Client: The TRAM domain of RimO, the ribosomal protein uS12 methylthiotransferase of Bacteroides fragilis, presents a surface crowded with acidic side chains, mixed with a few arginines and hydrophobic patches. How can a nanobody satisfy all those charges and still fit closely?

Target: ASKVGQKMKVIIDRIEGEYYIGRTEFDSPEVDPEVLIRCEGDNLMIGNFYQVQVIDSDEFDLFGEII

Starting nanobody: QVQLQESGGGLVQAGGSLRLSCAVSGIAADRLIMYWYRQAPGKQRELVAIIARNGYLVYADSAKGRFTISRDNTKNTVYLQMDNLKPEDTAVYYCNAVLRRRPYWGQGTQVTVSS

Here is the predicted structure of the unmutated complex.
Amino acid sequence: ASKVGQKMKVIIDRIEGEYYIGRTEFDSPEVDPEVLIRCEGDNLMIGNFYQVQVIDSDEFDLFGEII
Amino acid sequence: QVQLQESGGGLVQAGGSLRLSCAVSGIAADRLIMYWYRQAPGKQRELVAIIARNGYLVYADSAKGRFTISRDNTKNTVYLQMDNLKPEDTAVYYCNAVLRRRPYWGQGTQVTVSS
Repeated sequence: ASKVGQKMKVIIDRIEGEYYIGRTEFDSPEVDPEVLIRCEGDNLMIGNFYQVQVIDSDEFDLFGEII
Repeated sequence: QVQLQESGGGLVQAGGSLRLSCAVSGIAADRLIMYWYRQAPGKQRELVAIIARNGYLVYADSAKGRFTISRDNTKNTVYLQMDNLKPEDTAVYYCNAVLRRRPYWGQGTQVTVSS
């Protein structure tokens, strides 16, 4: 089932390249997909939660945008 | 190798329309998350629109109701239709593609809207 279009609360763990990397409040970091959020003028803080809309997904990752 | 080429920019009067094109080579465009960004002089680059691999669409508030992103798989091209243009839309417009986690950028196309 696709999570595309869903809104979720995401904690930011780190930055890699042009992405903030996070995980949802419902997920375990060991087993659940990472959430990738483009770095585009937003100054997201590592360790903070943000509201994120899922825009795309694949087998390993969710792609999101800050709402 | 994935390559992106923007075209369709130019000078247009306020209230006018332009259609930007982002020609994709090296991969089918529907395998990519495709973005349009813009950057005006002295300003930060800002998101305009997204088309996801399955066709899900996102628009920035500044674009809603006036701009339409679309993809033509037979031409392997993503478009940005811009209607009711305003001087504040003046910027270099960039297409950007993401394959897995890797971004690819076009060179940009200038859009200038005169009053």

Consultant: That depends on which side chain meets which patch. Every structure and outcome here is computed, and none is measured. Numbering runs sequentially along each chain, without an antibody scheme. Each mutant is compared with the parent sequence, meaning the best design so far.

Client: What does the binder's Ile50 to Glu do in CDR2?

Consultant: It ranks far worse. Ile50 rests against the target's Ile55 and Glu65, and with Glu there is no reliable predicted complex. The swap probably sacrifices hydrophobic contact while placing one negative charge beside another.

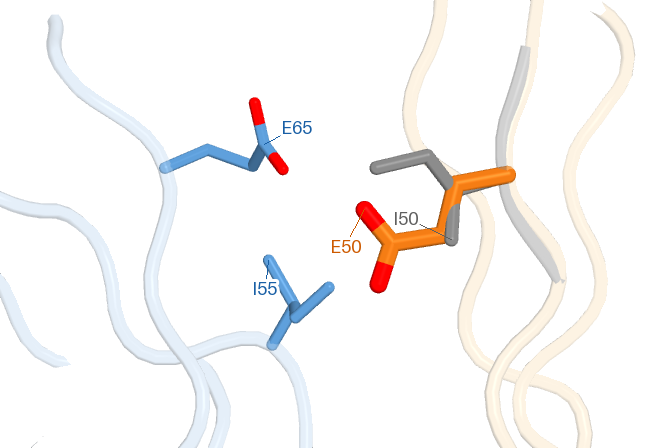
Ile50 to Glu, overlaid on the earlier pose near target Ile55 and Glu65, with the old side chain gray, the new one orange and target residues blue. Throughout, dashed lines are the polar contacts of just the one model drawn; a bond that most other predictions lack is treated as absent in the text.

Client: And Arg31 to Lys in CDR1, Ala52 to Asn in CDR2 and Asn96 to Ser in CDR3, together?

Consultant: That mutant scores far above the starting design and becomes the parent sequence. Asn52 keeps alanine's contact with target Asp56 and adds a hydrogen bond to the backbone of target Ile55. Position 96 hydrogen-bonds to target Arg38 either way, and neither residue at 31 makes a lasting contact. In the framework, Arg45 gains a salt bridge to target Glu40 as Tyr37 loses its hydrogen bond there. This comparison cannot divide the credit among the swaps.

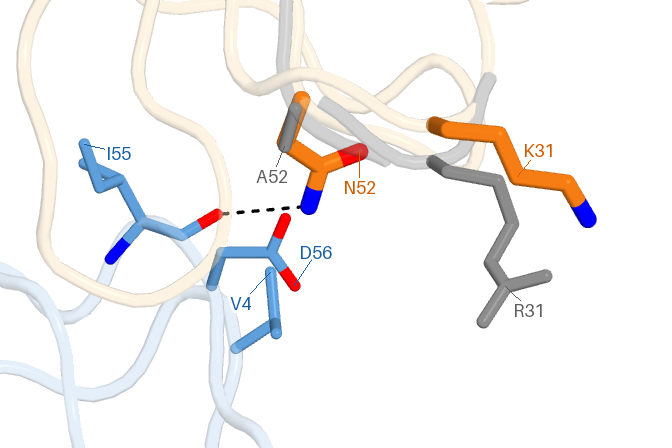
Ala52 to Asn and Arg31 to Lys, with target Val4, Ile55 and Asp56.

Client: What about Tyr35 to Phe in CDR1, with Ile50 to Glu and Val58 to Thr in CDR2?

Consultant: The combination ranks far lower. All three original residues touch target Ile55, with Tyr35 also meeting Arg38, and the mutant finds no convincing placement. Glu50 is harmful alone in the earlier prediction, so this says little about its companions.

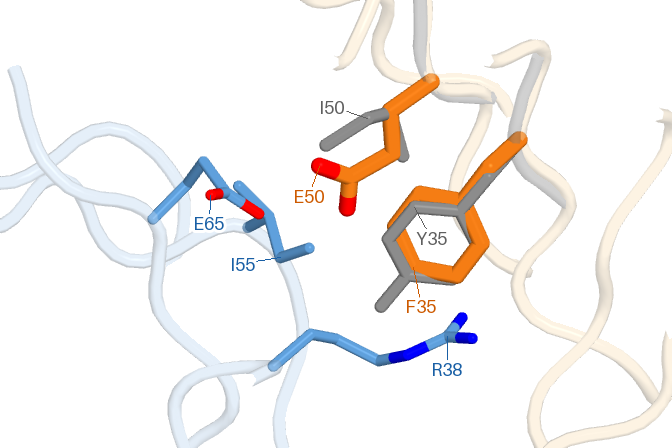
Tyr35 to Phe and Ile50 to Glu, overlaid on the earlier pose with target Arg38, Ile55 and Glu65.

Client: Suppose Tyr35 goes to His, Val58 to Glu and, in CDR3, Pro103 to Asn?

Consultant: Together they are expected to hurt badly, and the docking becomes uncertain. Two residues covering target Ile55 turn more polar, and the proline against target Glu18 gives way to something more flexible. Any of these could be responsible.

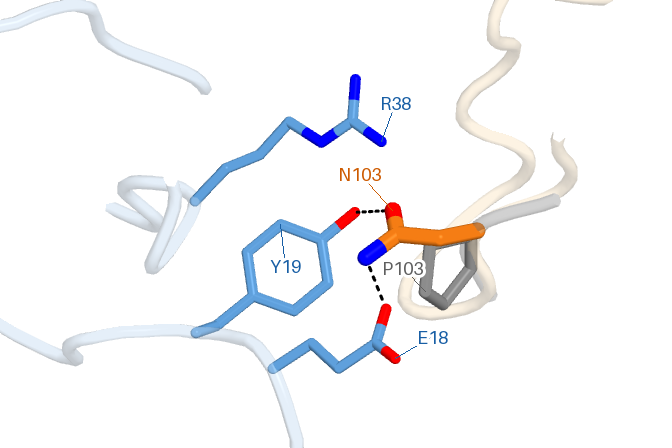
Pro103 to Asn, with target Glu18, Tyr19 and Arg38.

Client: How does Asn52 to Asp fare?

Consultant: Far below the parent sequence, with no dependable binding geometry. Asp has nearly the same shape, but lacks the amide that can donate a hydrogen bond to the target's Ile55 backbone. It also brings a negative charge up to target Asp56, which probably repels it.

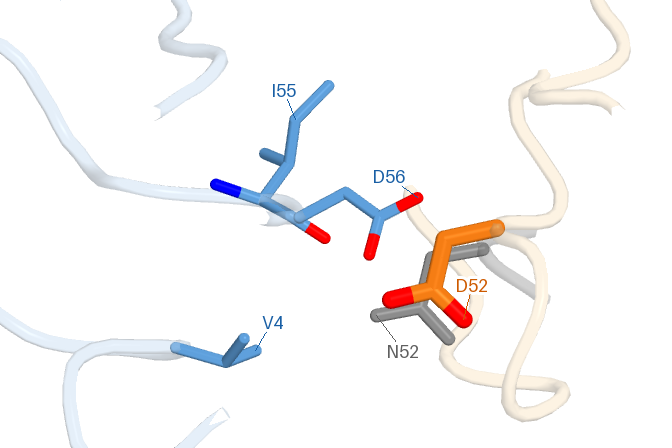
Asn52 to Asp, with target Val4, Ile55 and Asp56.

Client: Take Tyr35 to His with two CDR3 swaps, Ser96 to Phe and Val98 to Ile.

Consultant: This ranks far worse, and no clear complex emerges. All three original residues meet target Arg38, and Val98 also touches Phe63. Phe cannot make serine's hydrogen bond, and the added bulk may crowd the arginine, but no single swap can be blamed.

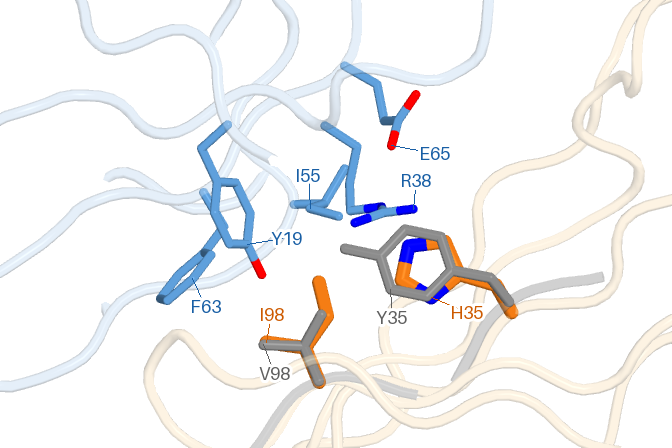
Val98 to Ile and Tyr35 to His, with target Tyr19, Arg38, Ile55, Phe63 and Glu65.

Client: What happens with Arg100 to Lys in CDR3?

Consultant: It is predicted to be harmless, ranking about level, and the parent sequence stays. Either side chain only grazes target Phe63, so there seems little to gain or lose.

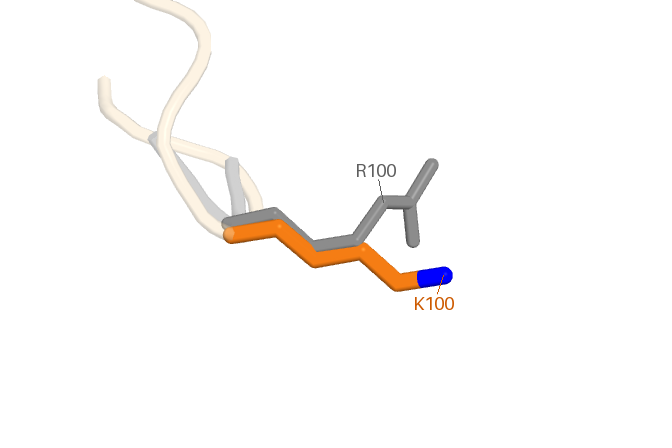
Arg100 to Lys, with no target residue near enough to draw.

Client: And Val58 to Thr by itself?

Consultant: It ranks higher and is carried forward. Thr keeps the contact with target Ile55 and also reaches Ile67, although the binder's Tyr56 loses its hydrogen bond to target Gln53. Threonine preserves valine's branched shape, and its hydroxyl may suit the edge of a hydrophobic patch. No new hydrogen bond accounts for the gain.

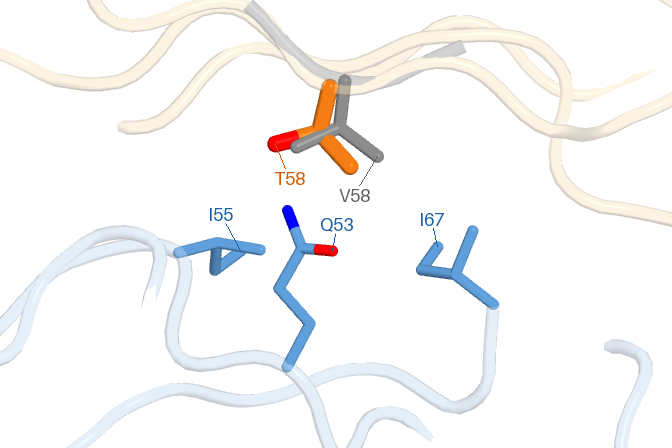
Val58 to Thr, with target Gln53, Ile55 and Ile67.

Client: What does the same swap do in CDR3, Val98 to Thr?

Consultant: It is predicted to be helpful, and joins the parent sequence. Val lies against target Arg38 and Phe63. Thr keeps the Phe63 contact, touches Tyr19 and hydrogen-bonds to both Tyr19 and Arg38. The backbone of the binder's Ala97 also gains a bond to Arg38, while Arg101 trades a backbone bond to Tyr19 for a salt bridge to target Glu16. The hydroxyl seems to satisfy polar neighbours without adding bulk.

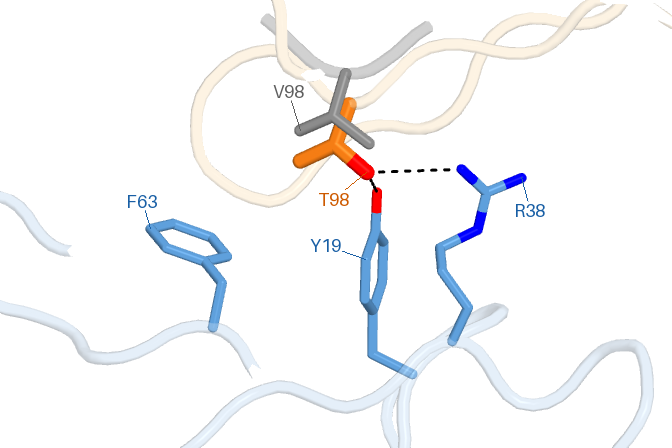
Val98 to Thr, with target Tyr19, Arg38 and Phe63.

Client: Consider Ile33 to Val in CDR1, Arg53 to Lys in CDR2 and Thr98 to Phe.

Consultant: Those score far below the parent sequence. Val33 still meets target Asp56 but loses Phe63. Lys53 keeps the Asp56 salt bridge, but loses arginine's bridge to Asp58 and the hydrogen bonds with Asp56 and the Ser57 backbone. Phe98 touches target Tyr19, Arg38 and Phe63 without threonine's hydrogen bonds. Each loss could contribute.

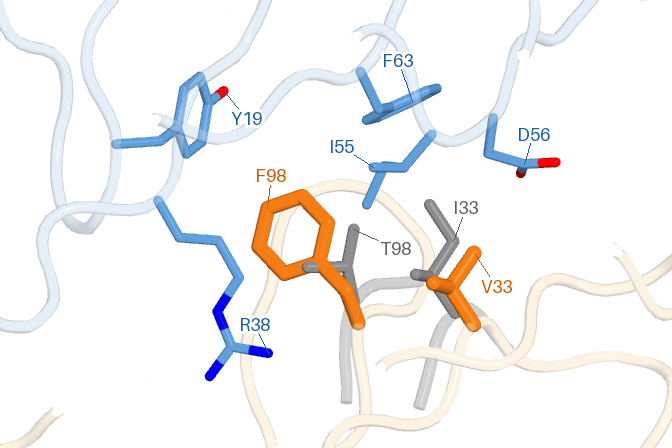
Thr98 to Phe and Ile33 to Val, with target Tyr19, Arg38, Ile55, Asp56 and Phe63.

Client: What about Arg100 to Ile?

Consultant: It ranks about the same and is not kept. Both residues merely brush target Leu36 and Phe63. Even removing the charge makes little difference, which suggests a peripheral position.

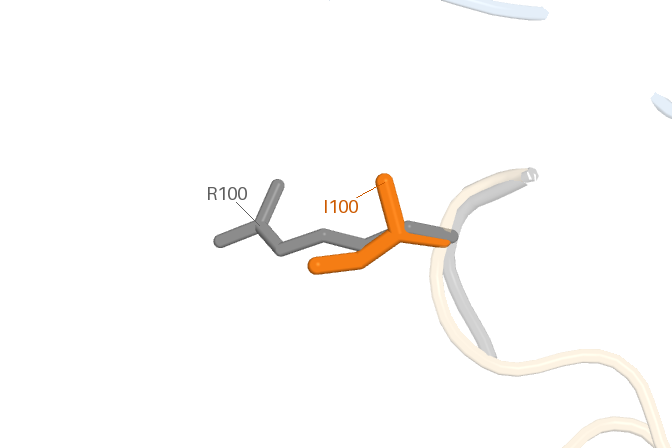
Arg100 to Ile, with no target residue close enough to show.

Client: And Tyr35 to Gly?

Consultant: That is predicted to be very harmful. The tyrosine lies against target Arg38, whereas glycine makes no lasting contact. The binder's Arg45 also loses target Glu40, and Thr58 loses Ile67, so the ring may help seat the wider interface.

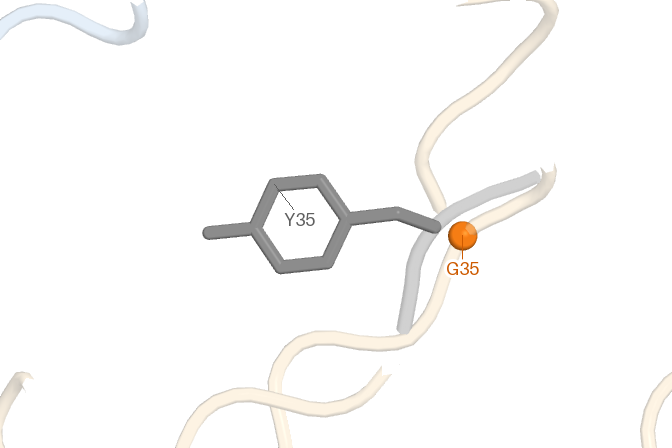
Tyr35 to Gly, with the old binder overlaid on the new pose and no target residue near enough to draw.

Client: Where does Pro103 to Ile rank?

Consultant: Lower than the parent sequence. Ile keeps proline's contacts with target Glu18 and Tyr19 and adds Arg38, but the binder's Arg53 loses its salt bridge to target Asp58, and Ile50 loses Glu65. Proline's rigidity may hold CDR3 in a useful shape that extra contact cannot replace.

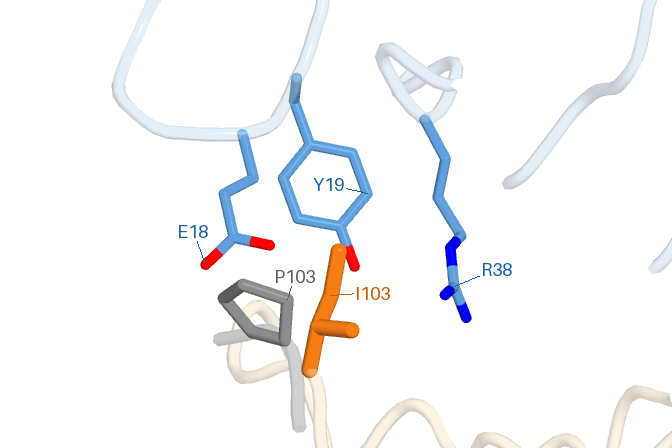
Pro103 to Ile, with target Glu18, Tyr19 and Arg38.

Client: What if Ser96 goes back to Asn?

Consultant: The mutant ranks far worse. Both residues hydrogen-bond to target Arg38, but with Asn the binder's Ala97 loses its backbone bond to that arginine, and Thr58 loses target Ile67. Serine's smaller size probably lets Arg38 settle against the loop. This isolates Ser96 as valuable, at least in this background.

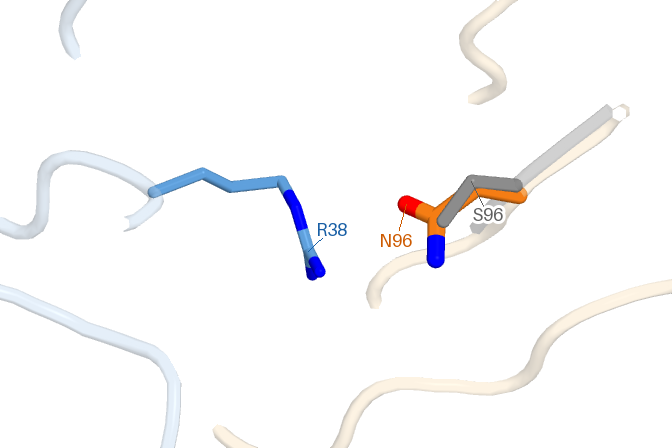
Ser96 to Asn, with target Arg38.

Client: How about Asn52 to Gln?

Consultant: It scores far below the parent sequence, and its placement is unreliable. Gln keeps the amide but is one carbon longer, probably too long to fit against target Asp56 and bond to the Ile55 backbone. With Ala tolerated at the start and Asp disfavored, this position appears to need something compact and neutral.

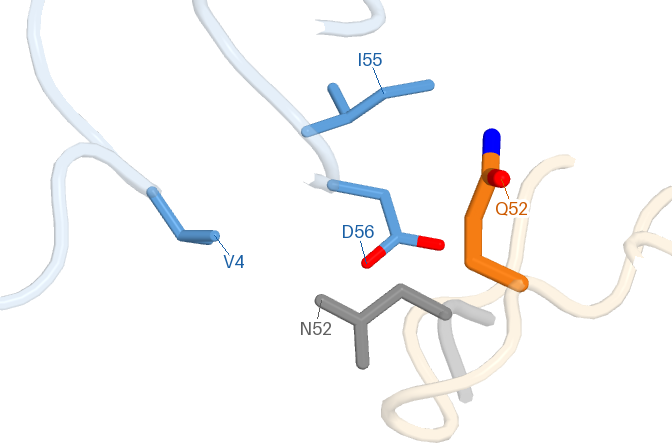
Asn52 to Gln, with target Val4, Ile55 and Asp56.

Client: And Tyr35 to Gln?

Consultant: That is expected to hurt severely, leaving no trustworthy complex. Gln could in principle hydrogen-bond to target Arg38, but it lacks tyrosine's broad, flat face. The glycine result likewise suggests that the ring matters.

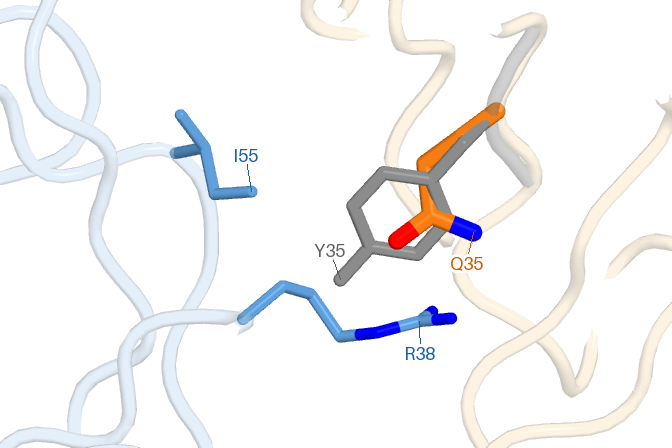
Tyr35 to Gln, overlaid on the earlier pose with target Arg38 and Ile55.

Client: What does Arg101 to Tyr do in CDR3?

Consultant: It ranks worse. Arg forms salt bridges with target Glu16, Glu34 and Asp61 and touches Leu36, despite sitting near the positive Arg14. Tyr keeps Leu36, adds Phe63 and hydrogen-bonds to Asp61, but gives up the salt bridges. This acidic cluster apparently prefers a positive charge.

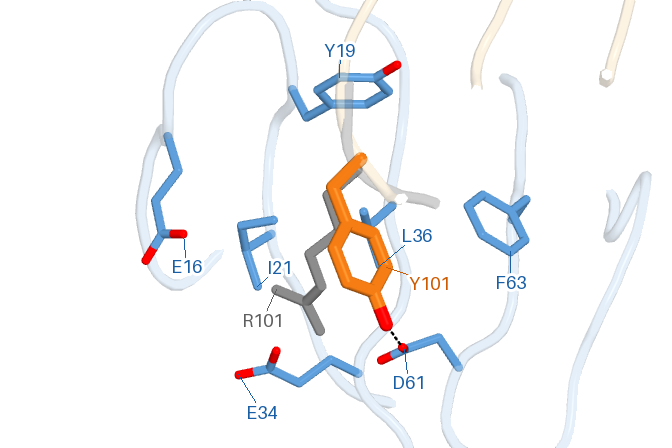
Arg101 to Tyr, with target Glu16, Tyr19, Ile21, Glu34, Leu36, Asp61 and Phe63.

Client: Which design comes out best overall?

Consultant: The one carrying Arg31 to Lys, Ala52 to Asn, Val58 to Thr, Asn96 to Ser and Val98 to Thr. It ranks far above the start, with a confidently predicted interface.

Final nanobody: QVQLQESGGGLVQAGGSLRLSCAVSGIAADKLIMYWYRQAPGKQRELVAIINRNGYLTYADSAKGRFTISRDNTKNTVYLQMDNLKPEDTAVYYCSATLRRRPYWGQGTQVTVSS

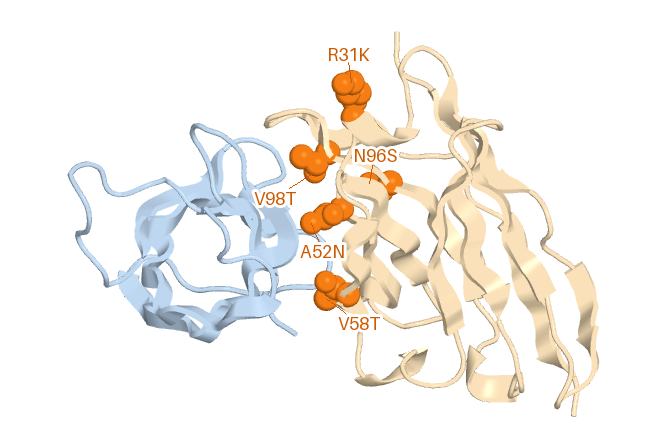
The final complex, with the target pale blue, the binder pale orange and side chains that differ from the start as orange spheres.

Client: So what does this target want from a binder?

Consultant: Around target Arg38 and Tyr19, the predictions favor tyrosine's ring at binder position 35 and small hydroxyl side chains, Ser96 and Thr98, with Pro103 nearby. Along target Ile55 and Asp56, they favor hydrophobic Ile50, compact and neutral Asn52, and Thr58. Arg101 suits the cluster of target Glu16, Glu34 and Asp61. Arg53 and Ile33 also meet the target, though their individual worth is untested, while position 100 tolerates both Lys and Ile.

The predictions argue against negative charge at 50 or 52, longer side chains at 52 or 96, and losing the ring at 35, the charge at 101 or the proline at 103.